# Antibody Fv variants against a bacterial acyl carrier protein

Target, bacterial acyl carrier protein: MMEGQEMREKLLETAKQILKVNSIDLYKNRHDISEWDSLAHIQLVASIEEEFNLSIPFEEVANINCLADFLKYLEE

Starting Fv, with heavy chain (HC) and light chain (LC) each numbered sequentially: VH: EVQLVESGGGLVQPGGSLRLSCATSGFKIGKFNMSWVRQPPGKALEWLGFIGGESEGGTTEYSASVKGRFSISRDNSQSILYLQMNTLRAEDSATYYCARARVLLNALAYWGQGTSVTVSS VL: DIVMTQSPSSLAVSAGEKVTMSCKSSQSLFNEIFGVDLLAWYQQKPGQSPKLLIYWASFRGSGVPDRFTGSGSGTDFTLTINGVQAEDLAVYYCKQSLNGITFGGGTKLELK

Co-folded model of the target and the binder:
């Protein structure tokens, strides 16, 4: 209940703050978002880790290509 | 909220042993890198070592100053981090902090309040 | 081993003034994987545990006021407090995390 819609809303808000954009689509590829450069990518992953008390393995960080890719970590 | 609370400090004689505890809450301790840092009265911070998260195999690493005398372990079911200190010396007298790393930021972002250890005869 | 040298060891300023303190490392702290310098600054107020101020040399930690600015690269780093406030009375430590973890000796900030 709290995890579904609230989780997605929290994810979107965090991404908007880090990327400094007014809107963002969960499924849009990061390479199509110019604000989502490599440094912003690491900042975004680190912010999601803090927000949701997660630890994402470093070798998996590069495989996150859209916001929806975070959802599998949020379900654990 | 993330909380870390150290305990187990006290007075101990040189050559003695002491085990410090860091009780944690608000996160799964086994998933994170955890460090111990100490600070002698009036002196600088000194990193002592860490224990890695389970995805890194739970490996430990120590500073040269304590390697071989101190060991770091944890109990994931109780959410407690430990520092075992053996062969204590006067220069080990300090406030001991536990800290949780934010690994991607290369920073120790969450700290406990510290527990005091005094090594004297 | 990476040696971290902070200067000055202490300084005193009036509230509202600009404060600058230095941290130098014995070797470059730049990490090509992260694309940043692995240098952090910590604030420790009297009787308190350290608090993260700056990571990656120039990025403010959560809740850190804009008056705190980290700068520098490679081996030379600076923490600047623009408009010092009474609550900034503390010891400031830099820390490298490129190879192990090493703290500097600290800079004690006092208010006149």
């Amino acid at each position: 209940m709290m995890e579904g819609q609230e989780m997605r809303e929290k994810l979107l808000e965090t991404a908007k703050q880090i990327l400094k954009v007014n809107s963002i689509d969960l499924y849009k590829n990061r390479h199509d978002i110019s604000e989502w450069d490599s440094l912003a990518h690491i900042q975004l992953v680190a912010s999601i880790e803090e927000e949701f008390n997660l630890s994402i393995p470093f070798e998996e960080v590069a495989n996150i290509n859209c916001l929806a890719d975070f959802l599998k970590y949020l379900e654990e | 909220e993330v909380q870390l609370v150290e305990s187990g400090g006290g007075l101990v004689q040189p050559g003695g042993s002491l085990r410090l505890s860091c009780a944690t809450s608000g996160f799964k301790i086994g998933k994170f890198n955890m460090s111990w840092v100490r600070q002698p009265p009036g002196k600088a911070l000194e990193w002592l070592g860490f224990i890695g998260g389970e995805s890194e195999g739970g490996t430990t690493e120590y500073s040269a100053s304590v390697k071989g005398r101190f060991s770091i372990s944890r109990d994931n079911s109780q959410s407690i981090l430990y520092l075992q200190m053996n062969t204590l010396r006067a220069e080990d007298s300090a406030t001991y902090y536990c800290a949780r790393a934010r690994v991607l930021l290369n920073a120790l972002a969450y700290w406990g309040q510290g527990t005091s250890v005094t090594v004297s005869s | 081993d990476i040696v971290m040298t902070q200067s000055p060891s202490s300084l005193a300023v009036s509230a509202g003034e600009k404060v600058t303190m230095s941290c130098k490392s014995s070797q470059s702290l730049f990490n090509e994987i992260f694309g940043v310098d692995l240098l952090a600054w910590y604030q420790q107020k009297p009787g308190q545990s350290p608090k993260l101020l700056i990571y990656w040399a120039s990025f403010r930690g959560s809740g850190v006021p804009d008056r705190f600015t980290g700068s520098g690269s490679g081996t030379d780093f600076t923490l600047t407090i623009n408009g010092v406030q009474a609550e900034d009375l503390a010891v400031y430590y830099c820390k490298q995390s490129l190879n192990g973890i090493t703290f500097g000796g600290g800079t004690k900030l006092e208010l006149k």

All structures and binding outcomes here are computational predictions, and none has been measured.

## Round 1

HC F to I at position 32 and LC F to Y at position 34 together reduce predicted binding. In the starting design, HC F32 rests against target L54 and S55, and LC F34 against target I42 and F58. Losing a ring or adding a hydroxyl could disturb these largely nonpolar contacts, but the variant cannot be placed reliably.

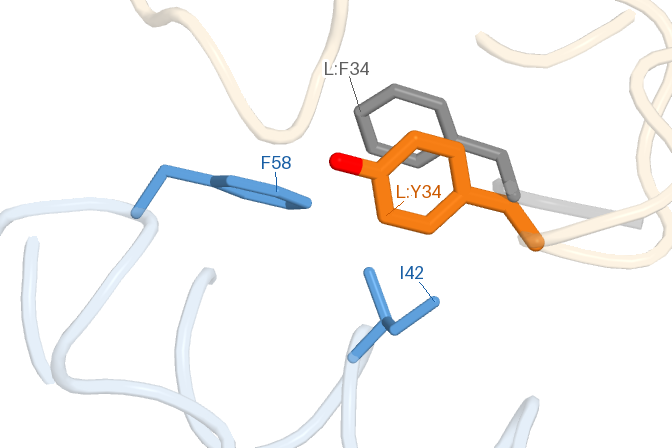
LC F to Y at position 34 near target I42 and F58, with the old side chain gray, the new one orange and target residues blue. The close-ups each come from a single predicted structure, whose polar contacts are dashed; some don't hold up in repeat predictions, and the text doesn't count them.

## Round 2

The predicted effect of HC Y to F at position 110 with LC F to P at position 59 is negative. Without its hydroxyl, HC F110 touches target E50 but no longer hydrogen-bonds to it. LC P59 keeps little of the former ring's contact with target Q43. Either loss could contribute.

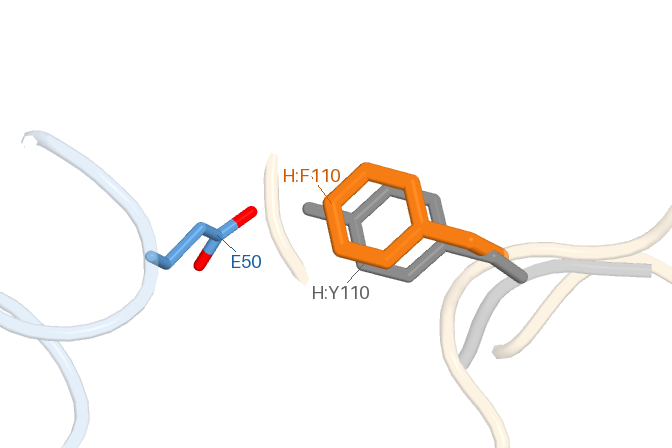
HC Y to F at position 110, shown with target E50.

## Round 3

Combining HC R to E at position 102 with HC L to I at position 104 is predicted to be deleterious. In CDR-H3, R102 forms a salt bridge with target E50 and a hydrogen bond to the target A46 backbone, while L104 lies against target V45, A46, E49, F58 and V61. The variant's placement is uncertain, though a carboxylate facing E50 would plausibly be repelled.

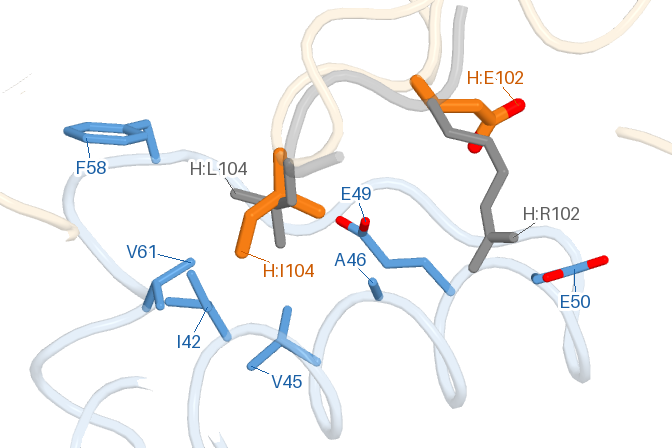
HC R to E at position 102 and L to I at position 104, with target I42, V45, A46, E49, E50, F58 and V61.

## Round 4

With HC R to I at position 102 and HC Y to H at position 110, predicted binding is greatly improved. HC I102 gives up the arginine's polar bonds but still leans on target E50, and HC H110 preserves the hydrogen bond to it. HC R100 now supplies the salt bridge to E50, so the changes may let a better-placed arginine take over.

HC L104 also reaches target I42 and HC S55 meets target P57, while HC G26 loses its backbone hydrogen bond to target N53. Both changes are carried forward, their separate contributions unknown.

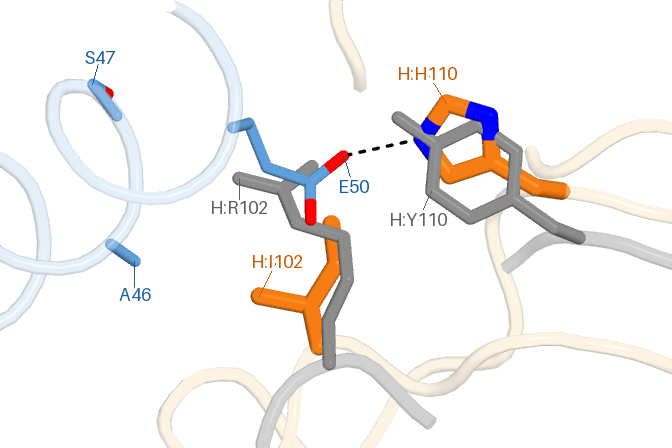
HC R to I at position 102 and Y to H at position 110, with target A46, S47 and E50.

## Round 5

HC F to I at position 32 plus HC L to A at position 104 has a strongly negative predicted effect relative to the best design so far. HC I32 retains contact with target N53 and L54. The short HC A104 keeps target V45 and A46 and gains a backbone hydrogen bond to target E49, but loses target I42 and F58. The Fv shifts, and new CDR-H1 contacts apparently fail to offset the loss of the HC R100 and H110 bonds to target E50.

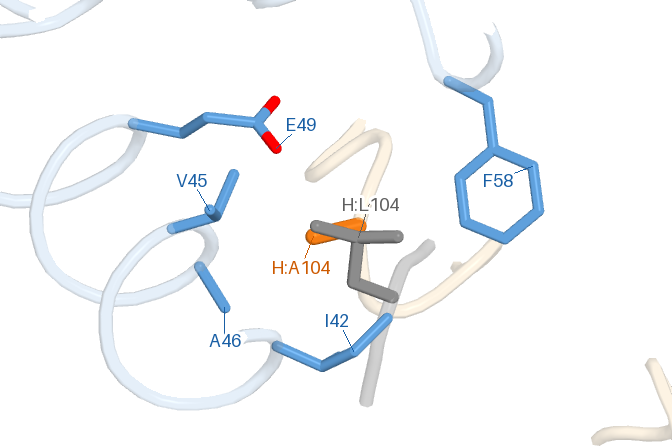
HC L to A at position 104, with target I42, V45, A46, E49 and F58.

## Round 6

Predicted binding is improved by HC G to R at position 30 together with HC K to D at position 31. Neither residue at HC 30 contacts the target consistently, and HC D31 keeps the backbone hydrogen bond that lysine made to target S55. The contacts do not explain the gain, which might reflect the shape or charge distribution of CDR-H1. Both changes join the best design so far.

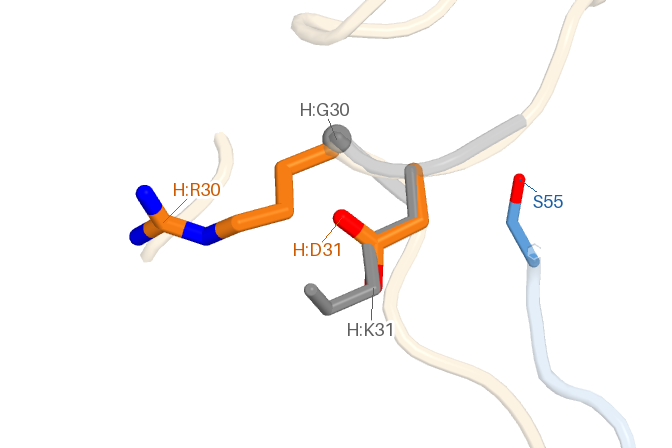
HC G to R at position 30 and K to D at position 31, with target S55.

## Round 7

HC F to L at position 32 and HC S to I at position 55 are jointly predicted to be strongly deleterious. HC L32 leaves target N53 and L54 and only grazes target S55. HC I55 adds contact with target P57, where serine had no consistent partner. HC R100 trades its bonds to target E50 and N53 for one to the target L54 backbone, and HC I102 loses E50. This disruption probably outweighs the added contacts, including HC F27 against target N53.

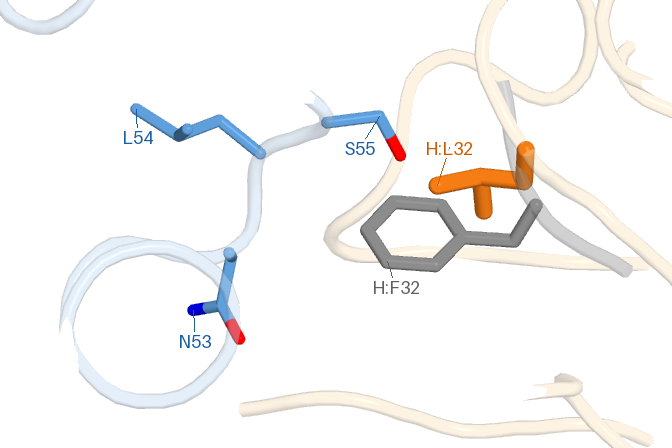
HC F to L at position 32, with target N53, L54 and S55.

## Round 8

When HC L to A at position 104 accompanies LC F to Y at position 34, predicted binding is sharply reduced. Leucine covers target I42, V45, A46 and F58, whereas alanine only brushes I42. LC 34 is marginal by now, skimming target L39 with either ring. The uncovered hydrophobic patch is the likelier cause.

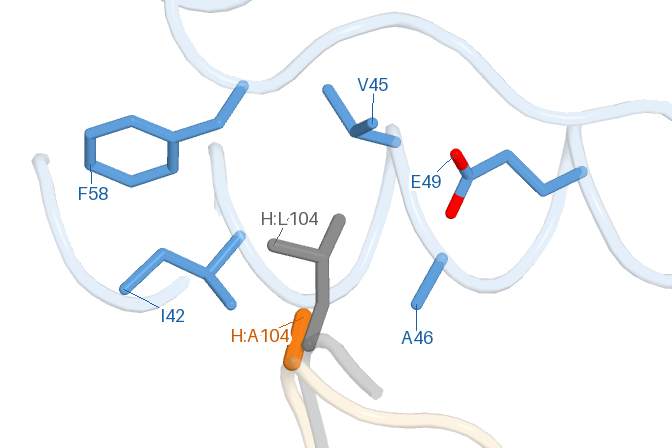
HC L to A at position 104, with target I42, V45, A46, E49 and F58.

## Round 9

The predicted effect of HC I to E at position 102 with LC W to V at position 56 is strongly negative. HC E102 replaces a nonpolar contact with a negative charge close to target E49 and E50. LC V56 scarcely reaches target I42, where tryptophan spanned L39, I42 and Q43. Despite some new contacts nearby, HC L104 and L105 lose target A46, and LC Y55 loses its hydrogen bond to target Q43. Repulsion and lost surface coverage may both matter.

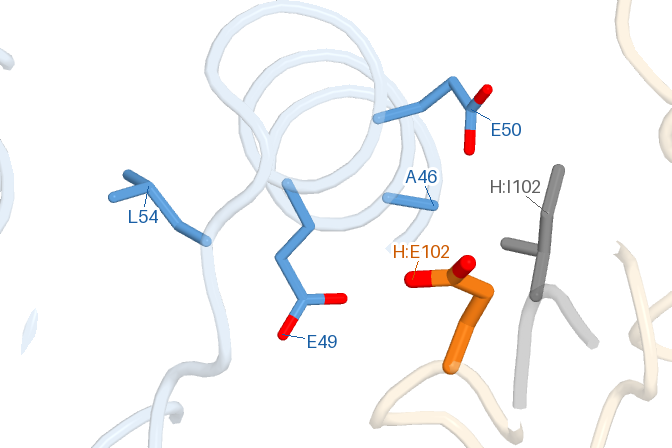
HC I to E at position 102, with target A46, E49, E50 and L54.

## Round 10

Pairing HC D to K at position 31 with HC L to A at position 104 greatly reduces predicted binding. No dependable binding arrangement emerges. Lysine at HC 31 previously supported the same backbone bond to target S55 as aspartate, so suspicion falls more on removing the leucine that covers target I42, V45, A46 and F58.

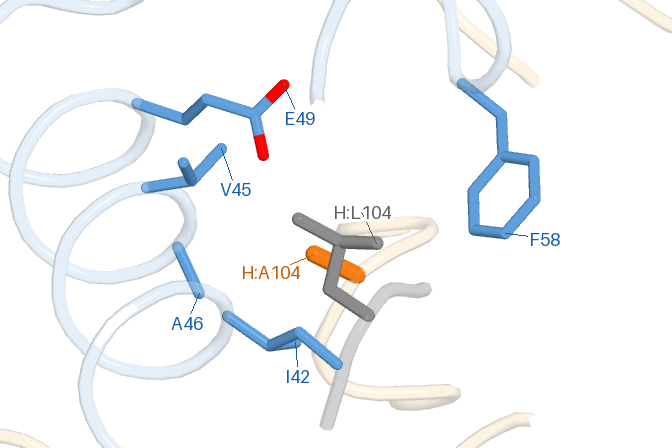
HC L to A at position 104, with target I42, V45, A46, E49 and F58.

## Round 11

HC D to Y at position 31 with HC L to I at position 105 is predicted to be deleterious. The backbone hydrogen bond from HC 31 to target S55 survives another side-chain swap. HC I105, however, retains little of leucine's contact with target A46, perhaps because branching nearer the backbone suits this spot less well.

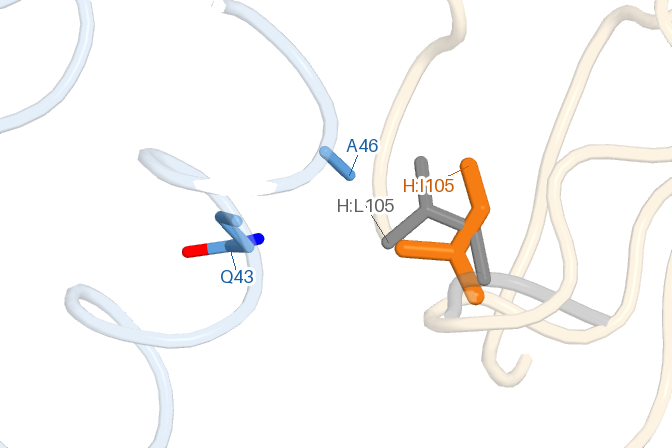
HC L to I at position 105, with target Q43 and A46.

## Round 12

Predicted binding is much reduced after HC F to Y at position 32 and LC F to L at position 59. The original rings sit against target N53 and L54 (HC F32) and target L39 and Q43 (LC F59). An added hydroxyl or a smaller side chain might spoil these fits, but the modelled complex is too uncertain to tell.

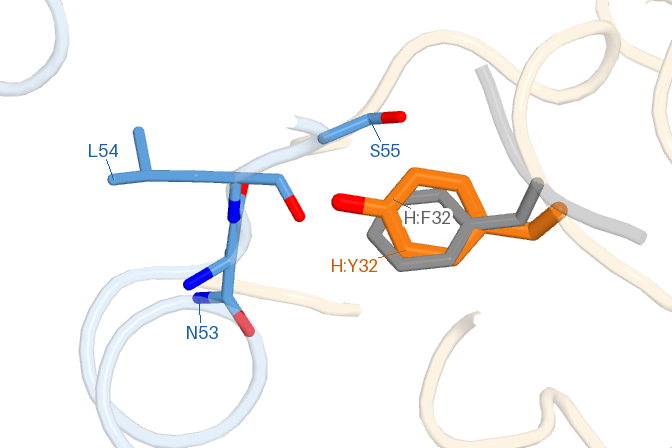
HC F to Y at position 32, with target N53, L54 and S55.

## Round 13

HC R to L at position 100 and LC F to R at position 34 have a large negative predicted effect. Leucine can supply neither arginine's salt bridge to target E50 nor its hydrogen bond to target N53. The LC change puts a charge where phenylalanine skimmed the hydrophobic target L39. Both are plausible liabilities, although the variant has no reliable placement to confirm this.

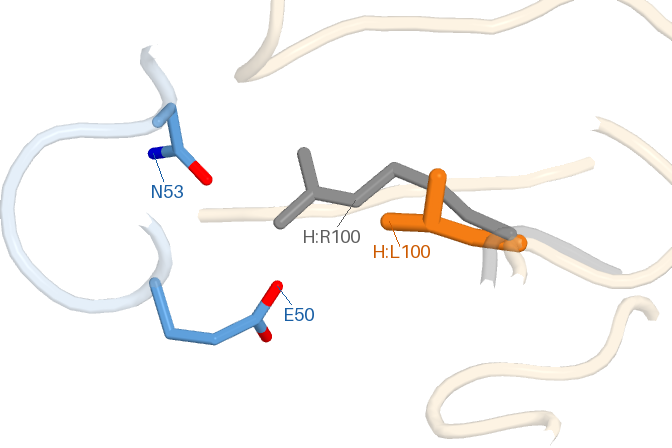
HC R to L at position 100, with the variant laid onto the earlier design's pose beside target E50 and N53.

## Round 14

Together, HC L to I at position 104 and HC A to G at position 109 are predicted to be highly deleterious. HC I104 still meets target I42, V45, A46 and F58. HC G109 loses only a faint contact with target E50, and HC F32 gains target S55. These differences hardly explain so large a drop; a subtly poorer fit or a more flexible CDR-H3 is possible.

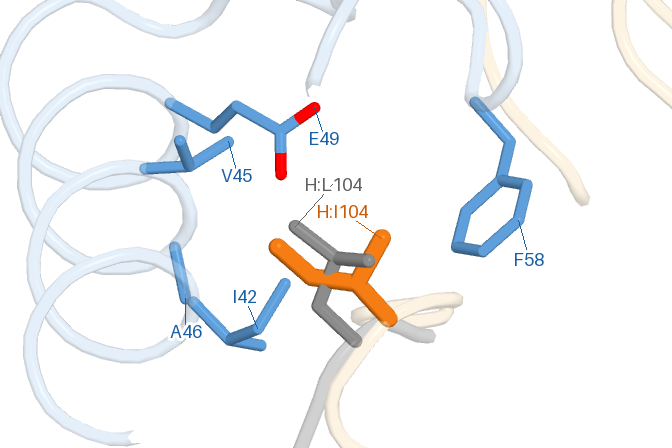
HC L to I at position 104, with target I42, V45, A46, E49 and F58.

## Round 15

With HC K to R at position 28 and HC L to Y at position 105, predicted binding is markedly reduced. HC R28 keeps the positive charge but loses lysine's salt bridge to target E76. HC Y105 retains target A46, adds contact with target Q43, and hydrogen-bonds to the Q43 backbone and target S47. These additions evidently do not compensate for the lost salt bridge or for any cost of fitting the larger ring.

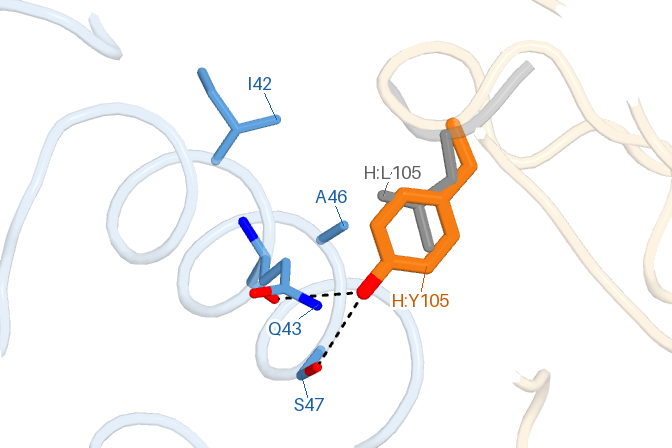
HC L to Y at position 105, with target I42, Q43, A46 and S47.

## Round 16

The predicted effect is strongly negative for HC R to K at position 100 combined with HC I to V at position 102. Both residues still engage target E50, but lysine lacks arginine's hydrogen bond to target N53. HC D31 also loses its bond to target S55, HC F32 loses target N53, and LC W56 loses target L39. Arginine's broader hydrogen-bonding group and isoleucine's extra carbon may help seat the whole interface.

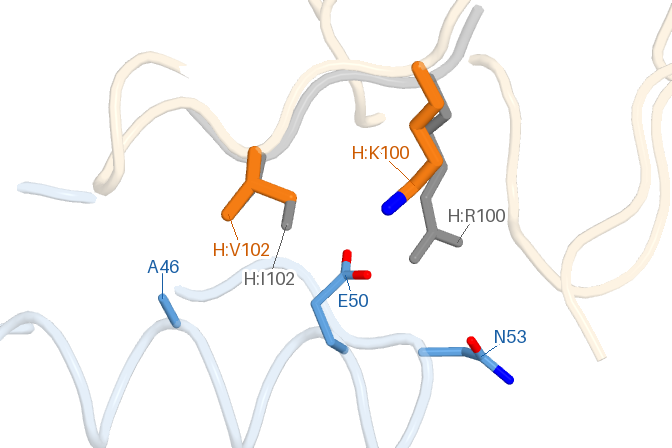
HC R to K at position 100 and I to V at position 102, with target A46, E50 and N53.

## Round 17

HC I to F at position 102 and LC F to Y at position 59 greatly reduce predicted binding. HC F102 still lies against target E50. LC Y59 keeps target Q43 but loses L39, while HC F32 picks up target S55. Extra bulk at HC 102 or a hydroxyl near the nonpolar L39 could be responsible, but the contacts explain the size of the effect poorly.

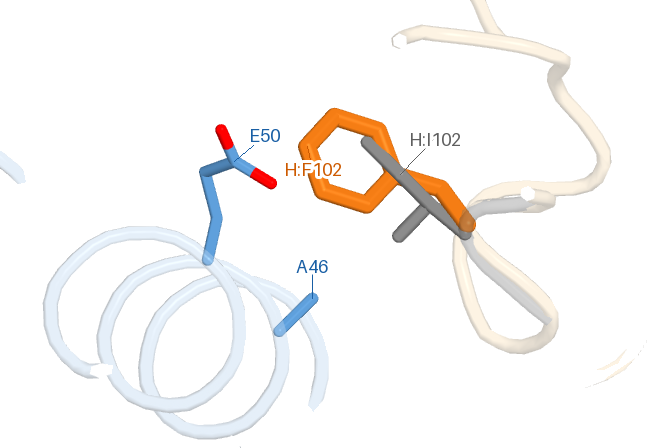
HC I to F at position 102, with target A46 and E50.

## Final design and target preferences

The best design overall comes from round 6, and its predicted binding is greatly improved over the start, with a confidently modelled interface. It carries HC G to R at position 30, K to D at position 31, R to I at position 102 and Y to H at position 110.

Final sequence: VH: EVQLVESGGGLVQPGGSLRLSCATSGFKIRDFNMSWVRQPPGKALEWLGFIGGESEGGTTEYSASVKGRFSISRDNSQSILYLQMNTLRAEDSATYYCARAIVLLNALAHWGQGTSVTVSS VL: DIVMTQSPSSLAVSAGEKVTMSCKSSQSLFNEIFGVDLLAWYQQKPGQSPKLLIYWASFRGSGVPDRFTGSGSGTDFTLTINGVQAEDLAVYYCKQSLNGITFGGGTKLELK

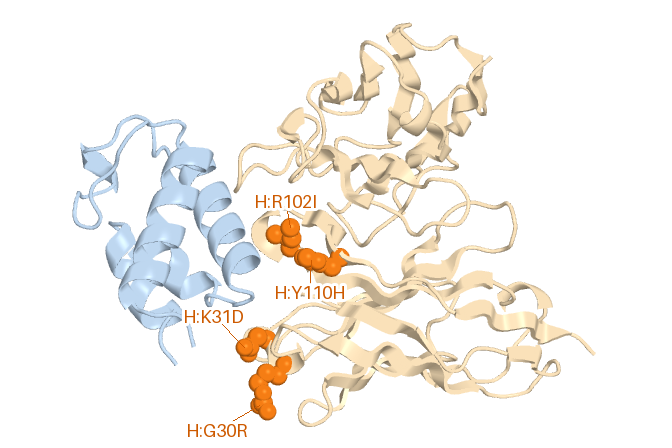
The final complex, with the target pale blue, the Fv pale orange and side chains that differ from the start as orange spheres.

Because changes were always paired, preferences at single positions are inferences. Around target E50, the predictions favor arginine at HC 100 to link E50 and N53, a hydrogen-bonding histidine at HC 110, and a medium-sized nonpolar isoleucine at HC 102. On the target's helical surface, they favor leucine at HC 104 over I42, V45, A46 and F58, and leucine at HC 105 against A46. Aromatic LC W56 and F59 cover target L39 and Q43, supported by LC V36 at L39 and the LC Y55 hydrogen bond to Q43.

Along the target's loops, the favored arrangement has HC F32 against N53 and L54, HC K28 paired with E76, and the HC 31 backbone bonded to S55. HC R30 and D31 are favored as a pair, for reasons that remain unclear.

The predictions argue against placing negative charge near target E49 and E50, shrinking HC L104 or LC W56, or replacing HC F32. They also caution against assuming that similar side chains are interchangeable, or that added contacts will make up for disturbing the bonds around target E50.